Q: The target is a bacterial transcription regulator PadR N-terminal domain-containing protein.

Target sequence: MSVDNIKAQMRKGILEYCILLLLRDRKLYANDIIEALKEADLIVVEGTLYPLLSRLKRAGLLSYNKAESPQQGPPRKYYGLTEIGQRFLEQLGDNWNALEKTVNKLKNNSFILPANENTL

Starting nanobody: QVQLVESGGGLVQPGGSLRLSCAASGFSVSEYWMYWVRQAPGKGPEWLSHMDPKTGETKYTDSVKGRFTISRDNAKNTLYLQMNSLKPDDTAVYYCVAEEDGVPDIYYWGQGTQVTVSS

Computed backbone of the complex, before any changes:
């Protein structure tokens, strides 16, 4: 087990939340999502992002529109949150805040073990 | 598992008409964005027309607007391109293309059918 493997697992657990955060107030093409995540120091390739977008869309959390290209070519999809997606974002935010508090309690050595005598 | 098979190409005189068919399998033509694309010798692909799977709305590039009509028959799972007032410049291989609804930028191509417009 390498540190890089653990880091990858941690990033995978938050990637969907980050995508929802990014799209909360805007619609983006998939390549713009990659670029925006990179600007936030989260590097994601198409092979990872595109299946996630498909899954989130099938779950009803995202939708897309097509915009006509100024170049000759197919119209491009740009993604945004659905109303259901906005509600999920709120719930995931609450979960993230709870996780942050848990981690901070452990970092600060503020957890308490049960008393031996009157507790289990 | 997605397959597209075009047919209906051939030799036609200028001003003539031709109808291309695209038989689809492995998906429903009413669920995917469907396109007609042509490629003339020595040129890049030209995306001619498409159909929105949800609304059925159609769009056309300027070079074919008013002459070509995209349509579908959901019961036969088939896409069509009616080509009228054909010109020598319409000579190309014509492809049916399907784009999956959920996954960005994934396109399935048929083998193409040759259309030759010659006097």
């Amino acid at each position: 087990m390498s540190v890089d493997n653990i880091k990858a697992q941690m990033r995978k657990g938050i990637l969907e939340y980050c995508i929802l955060l990014l799209l909360r107030d805007r619609k983006l093409y998939a390549n713009d999502i990659i670029e925006a995540l990179k600007e936030a120091d989260l590097i994601v390739v198409e092979g990872t992002l595109y299946p996630l977008l498909s899954r989130l869309k099938r779950a009803g959390l995202l939708s897309y529109n097509k915009a006509e290209s100024p170049q000759q070519g197919p119209p491009r999809k740009y993604y945004g949150l659905t109303e259901i997606g906005q509600r999920f974002l709120e719930q995931l935010g609450d979960n993230w805040n709870a996780l942050e508090k848990t981690v901070n309690k452990l970092k600060n050595n503020s957890f308490i073990l049960p008393a031996n005598e009157n507790t289990l | 598992q997605v397959q597209l098979v075009e047919s209906g190409g051939g030799l036609v005189q200028p001003g003539g008409s031709l109808r291309l068919s695209c038989a689809a399998s492995g998906f429903s033509v009413s669920e995917y964005w469907m396109y007609w694309v042509r490629q003339a010798p020595g040129k890049g692909p030209e995306w001619l027309s498409h159909m929105d799977p949800k609304t059925g709305e159609t769009k056309y590039t300027d070079s074919v607007k008013g002459r070509f009509t995209i349509s579908r028959d959901n019961a036969k799972n088939t896409l069509y391109l009616q080509m009228n007032s054909l010109k020598p410049d319409d000579t190309a291989v014509y492809y049916c293309v399907a784009e999956e609804d959920g996954v960005p930028d994934i396109y399935y191509w048929g083998q193409g059918t040759q259309v030759t417009v010659s006097s």

A: All structures and binding outcomes here are computed, not measured.

Q: Numbering each chain sequentially, the binder's CDR3 residue Glu99 forms salt bridges with target Lys66 and Lys77. Is p.Glu99Leu a good or bad idea for binding?

A: Bad idea; predicted binding drops sharply, and the mutant cannot be docked reliably. Leucine probably leaves both lysines without their negative partner.

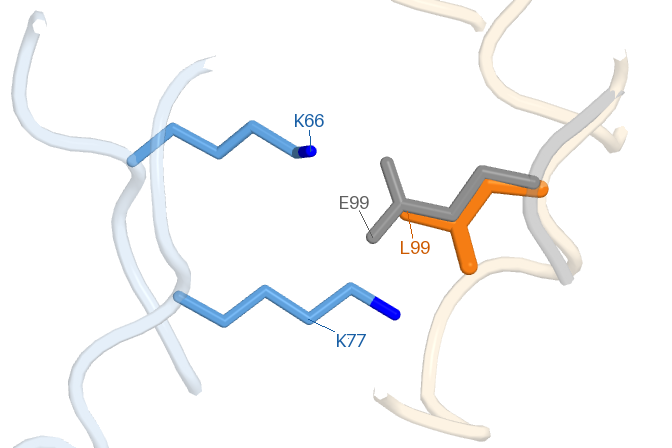
The p.Glu99Leu site overlaid on the earlier pose, with the old side chain gray, the new one orange and target Lys66 and Lys77 blue. Dashes in these pictures mark polar contacts in a single prediction; the text goes by what most predictions agree on, which may be fewer bonds.

Q: Binder Tyr107, in CDR3, rests against target Pro74. Keep or toss p.Tyr107Phe?

A: Either; predicted binding is about the same, so tyrosine stays. Phenylalanine also rests on Pro74, suggesting the hydroxyl is dispensable.

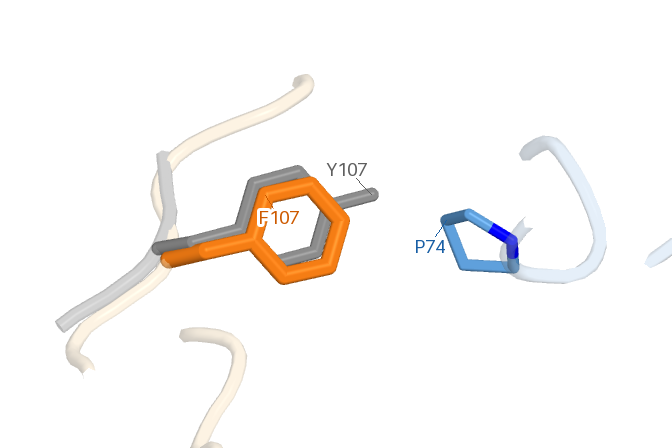
The p.Tyr107Phe site with target Pro74.

Q: In CDR2, binder His50 contacts target Pro75, and Lys59 grazes Glu68. In CDR3, Asp101 pairs with target Lys57 and hydrogen-bonds to Tyr64 and Lys77, while Gly102 brushes Ser54 and Lys77. Does combining p.His50Met, p.Lys59Tyr, p.Asp101Phe and p.Gly102Leu at least match the working design?

A: No, it is predicted to fall short, with no dependable pose. Losing Asp101's salt bridge may matter, but the replacements cannot be separated.

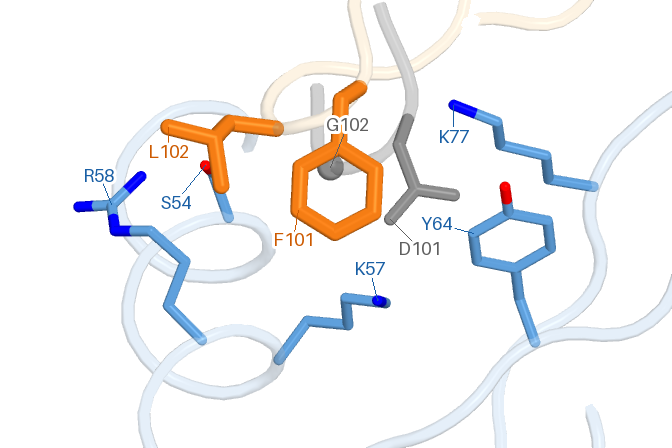
The p.Asp101Phe and p.Gly102Leu sites overlaid on the earlier pose, with target Lys57, Tyr64 and Lys77.

Q: Binder Lys59, Glu99 and Asp101 keep those contacts, and CDR3's Asp105 skims target Tyr50. Are p.Lys59Pro, p.Glu99Gln, p.Asp101His and p.Asp105Asn a good idea together?

A: Bad idea; expected binding plunges, and the placement is uncertain. Removing three acids facing a lysine-rich surface is a plausible cause, though proline could also distort the backbone.

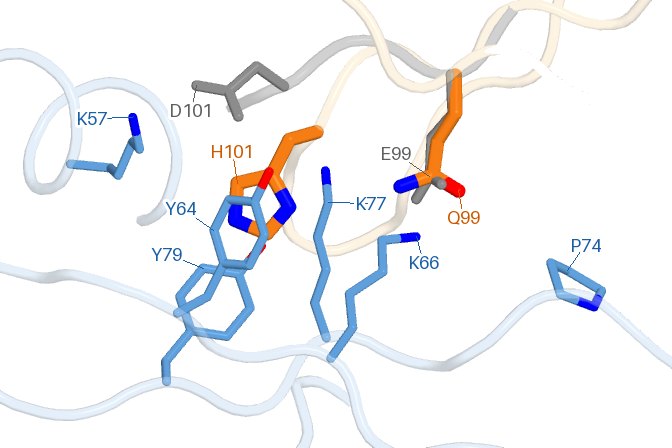
The p.Asp101His and p.Glu99Gln sites overlaid on the earlier pose, with target Lys57, Lys66 and Lys77.

Q: Binder Gly102 only brushes target Ser54 and Lys77. Keep or toss p.Gly102Arg?

A: Either; modelled binding holds steady, and glycine stays. The arginine approaches target Arg58, a like charge, so there seems to be room but no favorable partner.

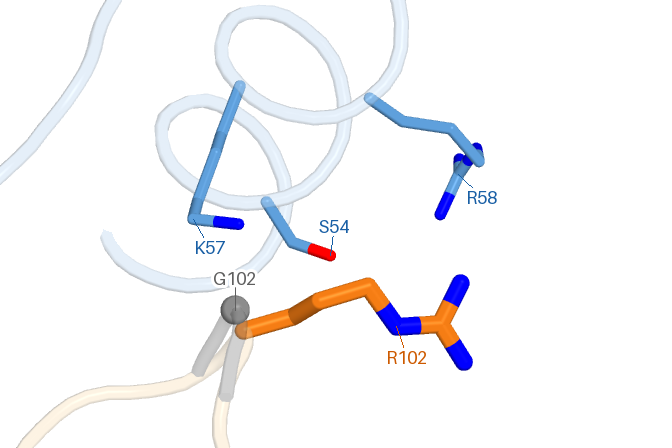
The p.Gly102Arg site with target Ser54, Lys57 and Arg58.

Q: Binder Pro104, in CDR3, sits against target Ala30, Tyr50 and Tyr79. Does p.Pro104Phe do at least as well as the working design?

A: Yes, it is predicted to surpass it and becomes the working design. The pose shifts, with Phe104 lying against target Tyr50 and Ser54 and making a backbone hydrogen bond to Lys77. Binder Lys59 also engages target Lys66 and Glu68. Releasing proline's backbone constraint may matter as much as adding the ring.

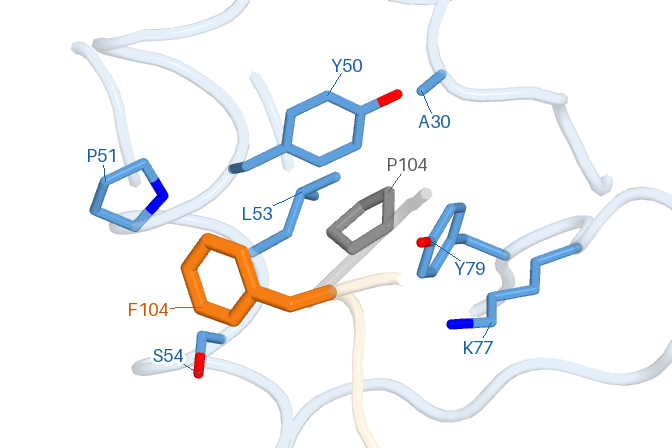
The p.Pro104Phe site with target Tyr50, Ser54 and Lys77.

Q: Binder Tyr107 still touches target Pro74. Is p.Tyr107Phe a good or bad idea in this background?

A: Neither, really. Predicted binding holds steady, and tyrosine remains. Either ring appears to cover Pro74 adequately.

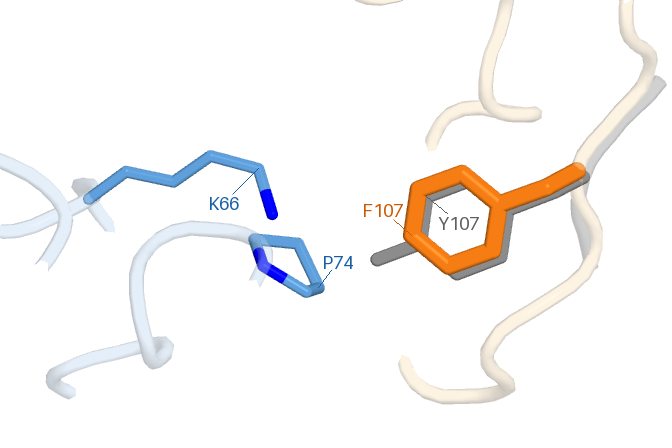
The p.Tyr107Phe site with target Lys66 and Pro74.

Q: Binder Tyr35, in CDR1, hydrogen-bonds to target Lys66 and touches Pro75; CDR2's Asp52 grazes Asn65. Binder Gly102's backbone now bonds to target Tyr64 and Lys77, and Phe104 meets Tyr50 and Ser54. Keep or toss p.Tyr35Trp, p.Asp52Glu, p.Gly102Arg and p.Phe104Tyr?

A: Toss; computed binding is far worse, without a trustworthy pose. Tryptophan may crowd the site Tyr35 fills, but no replacement is isolated here.

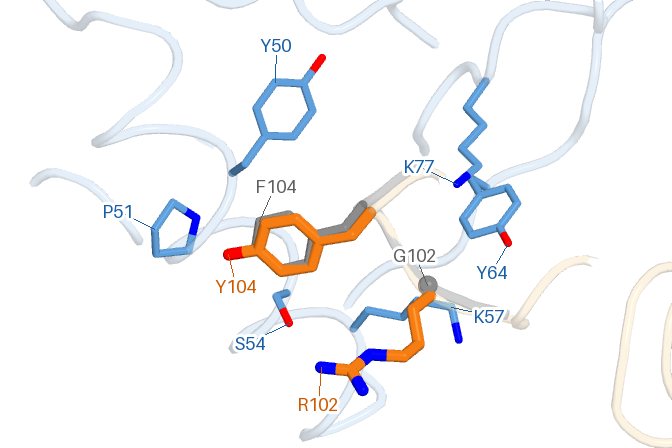
The p.Phe104Tyr and p.Gly102Arg sites with target Tyr50, Ser54 and Lys57.

Q: Binder Ser28 in CDR1 and Thr55 and Thr58 in CDR2 make no lasting contact, while Asp52 grazes target Asn65. Does a mutant with p.Ser28Thr, p.Asp52Asn, p.Thr55Asn and p.Thr58Arg hold its own?

A: Yes, it is predicted to match the working design, which stays unchanged. Binder Asn52 and Glu57 gain hydrogen bonds to target Asn65, apparently adding little. The other replaced positions remain out of contact.

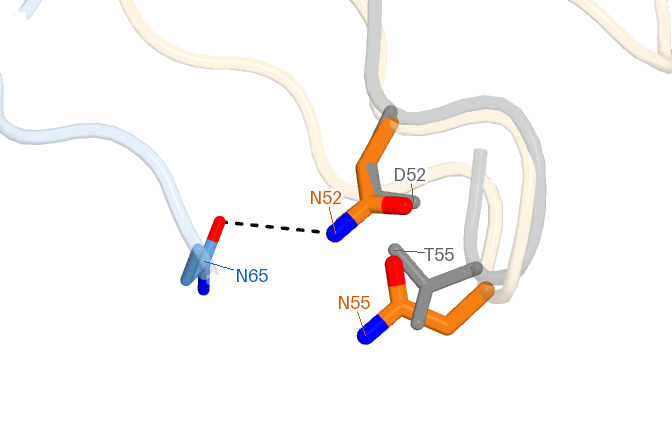
The p.Asp52Asn and p.Thr55Asn sites with target Asn65.

Q: Binder Trp33, in CDR1, hydrogen-bonds to target Tyr64 and lies against Lys66. Binder Tyr35 and Lys59 bond to target Lys66, and Gly102 to Tyr64 and Lys77. Good or bad idea: p.Trp33Asp, p.Tyr35Asn, p.Lys59Thr and p.Gly102Tyr?

A: Bad idea; predicted binding collapses, and no convincing complex emerges. Stripping two rings from around target Lys66 probably hurts, though the other replacements could too.

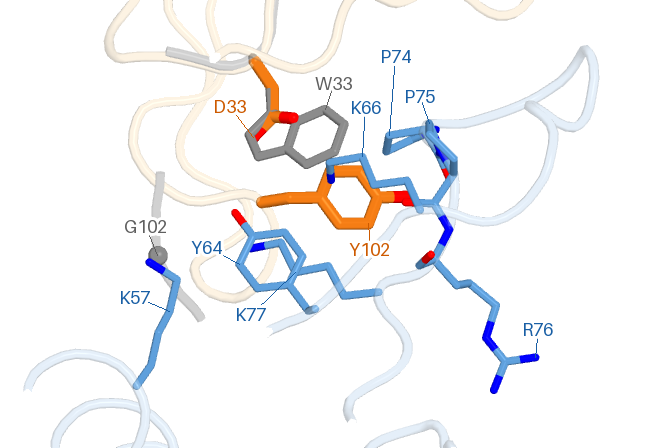
The p.Gly102Tyr and p.Trp33Asp sites overlaid on the earlier pose, with target Tyr64, Lys66 and Lys77.

Q: Keep or toss p.Gly102Tyr alone, where the binder's glycine bonds to target Tyr64 and Lys77?

A: Toss; modelled binding worsens greatly. The pose shifts, and Tyr102's backbone bonds to target Lys77 and Tyr79. Binder Asp101 loses its bond to target Tyr64, and Lys59 lets go of Lys66 and Glu68. A rigid ring may fit poorly where flexible arginine was tolerated earlier.

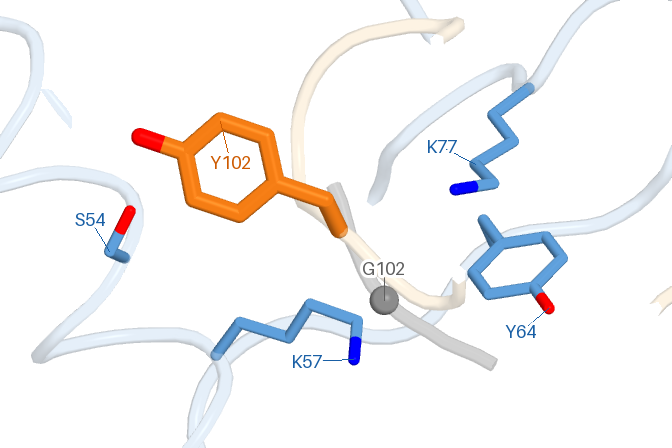
The p.Gly102Tyr site with target Lys57, Tyr64 and Lys77.

Q: Binder His50 touches only target Pro75. Does p.His50Phe at least equal the working design?

A: Yes, it is predicted to beat it and is carried forward. Phe50 contacts target Lys66, Pro70 and Pro75, while binder framework residues Tyr60 and Thr61 gain hydrogen bonds to target Ser69 and Pro70. A larger, nonpolar ring likely suits this proline-rich loop.

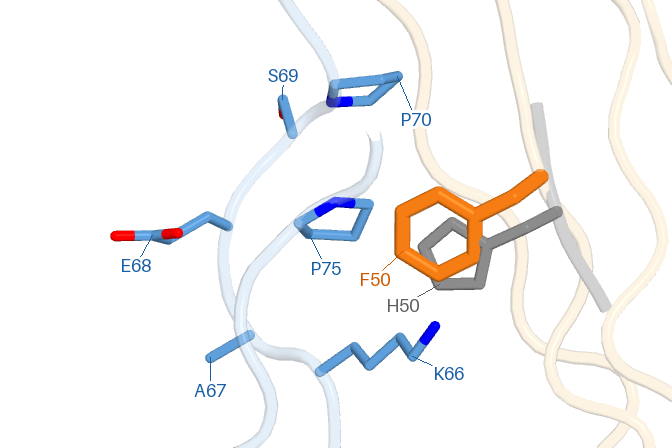
The p.His50Phe site with target Lys66, Pro70 and Pro75.

Q: Binder Lys59 now just skims the target from Lys66 to Pro70, and Gly102 bonds to Tyr64 and Lys77. Binder Phe104 covers target Tyr50, Pro51 and Ser54, and Tyr107 covers Pro74. Good or bad idea: p.Lys59Val, p.Gly102Lys, p.Phe104Glu and p.Tyr107Phe?

A: Good idea; predicted affinity rises, and all four enter the working design. Glu104 hydrogen-bonds to target Ser54 and, through its backbone, Lys77. Val59, Lys102 and Phe107 roughly preserve their predecessors' contacts, and binder Asp101 adds a backbone bond to target Lys57. An acid may suit this basic neighborhood, but the credit cannot be divided from this mutant.

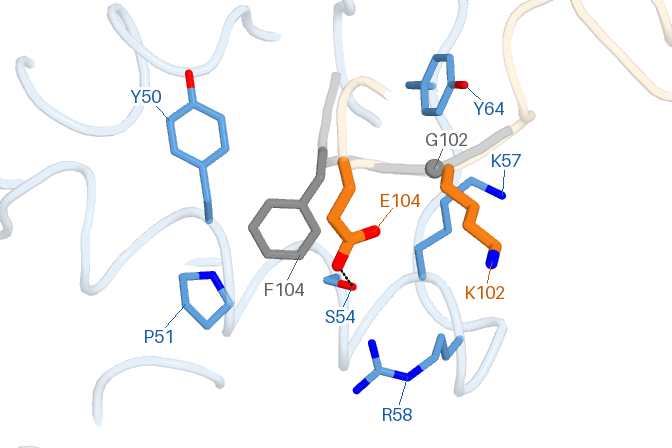
The p.Phe104Glu and p.Gly102Lys sites with target Ser54, Lys57 and Arg58.

Q: Binder Trp33 spans target Tyr64, Asn65 and Lys66, hydrogen-bonding to Tyr64. Keep or toss p.Trp33Met?

A: Toss; expected binding is much weaker. Methionine reaches only Lys66, and the binder's framework loses bonds to target Ser69 and Gln71. Tryptophan's broad ring and hydrogen-bond donor seem to anchor this strand.

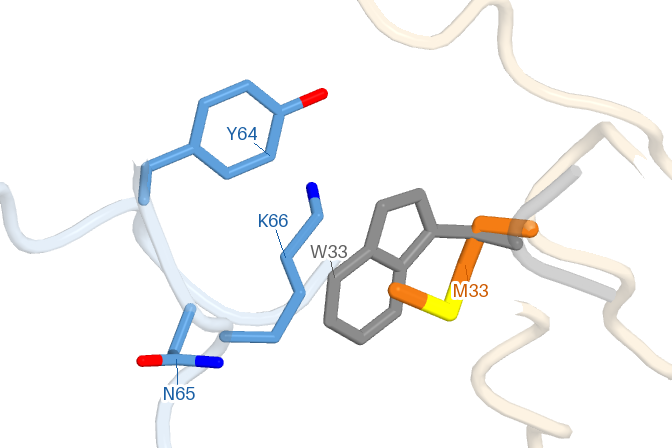
The p.Trp33Met site with target Tyr64, Asn65 and Lys66.

Q: Binder Val59 skims the target loop around Glu68, and CDR3's Val103 nestles against Leu53, Ser54 and Lys57. Binder Glu104 bonds to target Ser54, and Phe107 touches Pro74. Does combining p.Val59Lys, p.Val103Pro, p.Glu104Asp and p.Phe107Tyr clear the working design's bar?

A: No, it is predicted to fall far short. Lys59 meets target Glu68 and Tyr107 keeps Pro74, but Pro103 trades Lys57 for Tyr79, and Asp104 misses Ser54. A stiffer loop and a shorter acid are both plausible causes.

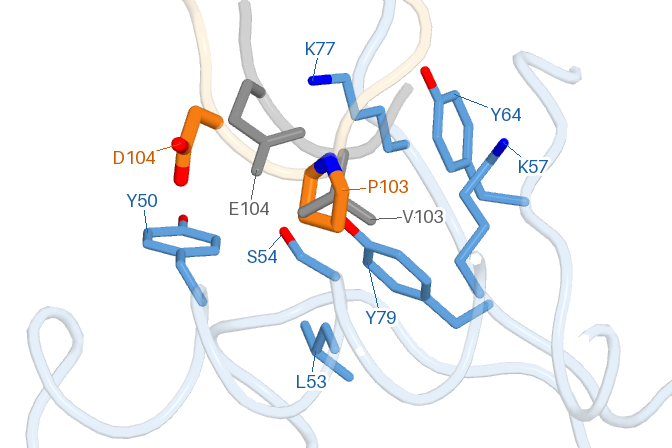
The p.Val103Pro and p.Glu104Asp sites with target Leu53, Ser54, Lys57 and Tyr79.

Q: Binder Phe50 contacts target Lys66, Pro70 and Pro75, Asp52 and Val59 touch the target lightly, and Lys102's backbone bonds to Tyr64 and Lys77. Good or bad idea: p.Phe50His, p.Asp52Asn, p.Val59Lys and p.Lys102Gly?

A: Bad idea; computed binding drops steeply. The pose shifts, and His50 bonds to target Glu68 but loses Lys66 and Pro70. Binder Trp33 comes away from target Tyr64 and Asn65. Reversing the earlier gain at position 50 probably contributes.

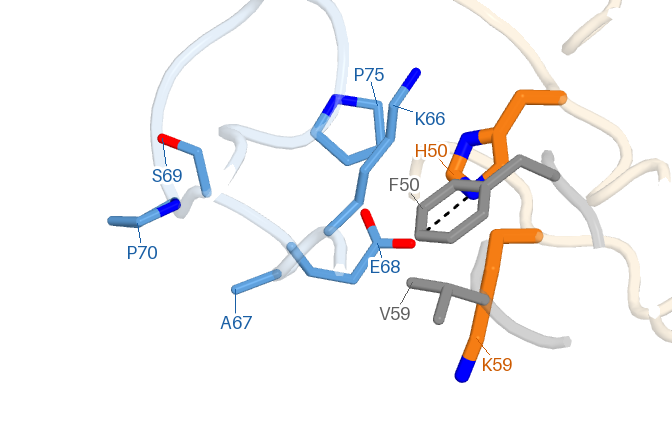
The p.Phe50His and p.Val59Lys sites with target Lys66, Glu68, Pro70 and Pro75.

Q: Binder Glu99 and Asp101 pair with target Lys66, Lys77 and Lys57, while Lys102 bonds to Tyr64 and Lys77 and Val103 meets the helix at Leu53. Keep or toss p.Glu99Ile, p.Asp101Gln, p.Lys102Tyr and p.Val103Trp?

A: Toss; predicted binding is far poorer, and the docking is unreliable. Removing two salt-bridging acids and adding two bulky rings could each be responsible.

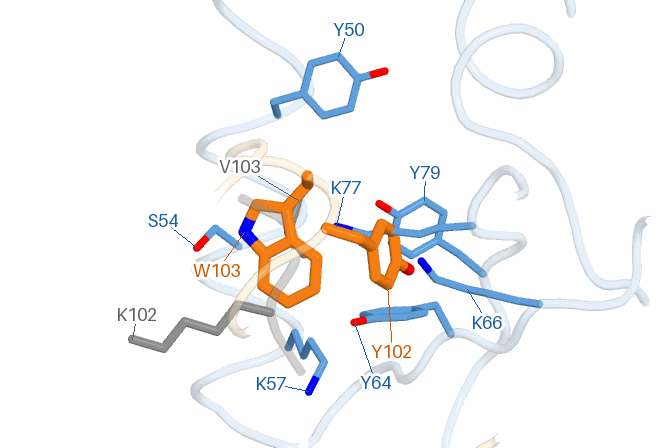
The p.Val103Trp and p.Lys102Tyr sites overlaid on the earlier pose, with target Ser54, Lys57 and Tyr64.

Q: Binder Lys102 holds target Tyr64 and Lys77 through its backbone. Does p.Lys102Gly alone match the working design?

A: No, it is predicted to fall short. Glycine keeps both bonds, but binder Asp101 loses its backbone bond to target Lys57. Lysine may steady the loop, though the contacts do not fully explain this.

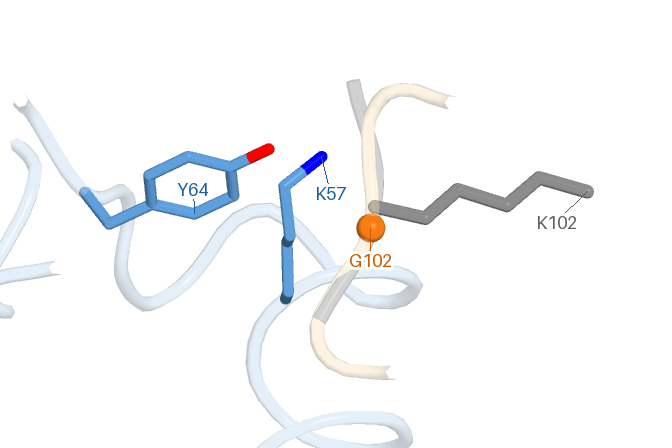
The p.Lys102Gly site with target Lys57 and Tyr64.

Q: Binder Glu104 hydrogen-bonds to target Ser54 and Lys77. Is p.Glu104Ser a good or bad idea?

A: Bad idea; modelled binding drops. Serine keeps the backbone bond to Lys77 but loses Ser54, suggesting that glutamate's reach, and perhaps its charge, helps.

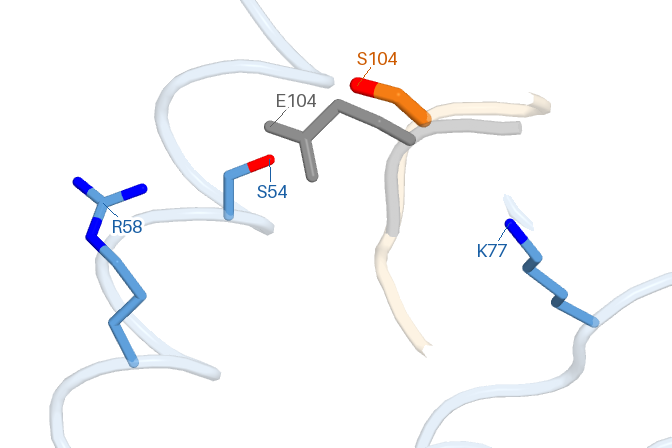
The p.Glu104Ser site with target Ser54, Arg58 and Lys77.

Q: Which design comes out best overall?

A: The one carrying p.His50Phe, p.Lys59Val, p.Gly102Lys, p.Pro104Glu and p.Tyr107Phe. It is predicted to bind far better than the start, with a confidently modelled interface.

Final sequence: QVQLVESGGGLVQPGGSLRLSCAASGFSVSEYWMYWVRQAPGKGPEWLSFMDPKTGETVYTDSVKGRFTISRDNAKNTLYLQMNSLKPDDTAVYYCVAEEDKVEDIFYWGQGTQVTVSS

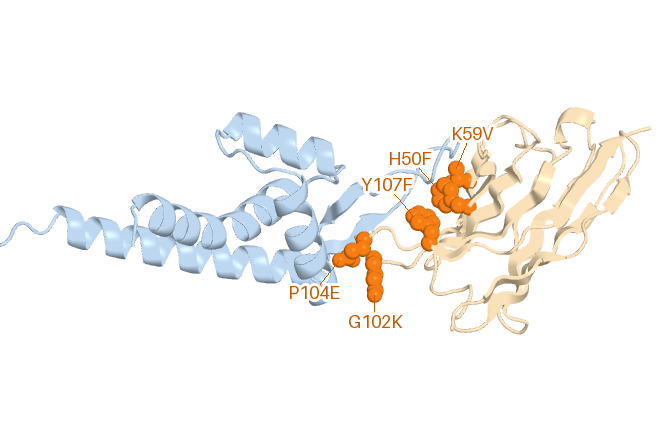
The whole final complex, with the target pale blue, the binder pale orange and side chains that differ from the start as orange spheres.

Q: What does this target want from a binder?

A: The predictions favor acids facing its lysines: binder Glu99 for target Lys66 and Lys77, Asp101 for Lys57, and Asp105 for Lys77. They also favor aromatic rings along the target's strand and proline-rich loop, with binder Trp33 on Tyr64 through Lys66, and Tyr35, Trp47 and Phe50 around the prolines. Binder position 107 takes tyrosine or phenylalanine.

At the binder's CDR3 tip, they prefer lysine to glycine at 102 and glutamate to serine at 104, with Val103 against the target helix. They disfavor leucine at 99, methionine at 33 and tyrosine at 102. Removing Asp101 or replacing Tyr35 or Val103 also looks risky, though those changes appear only in combinations.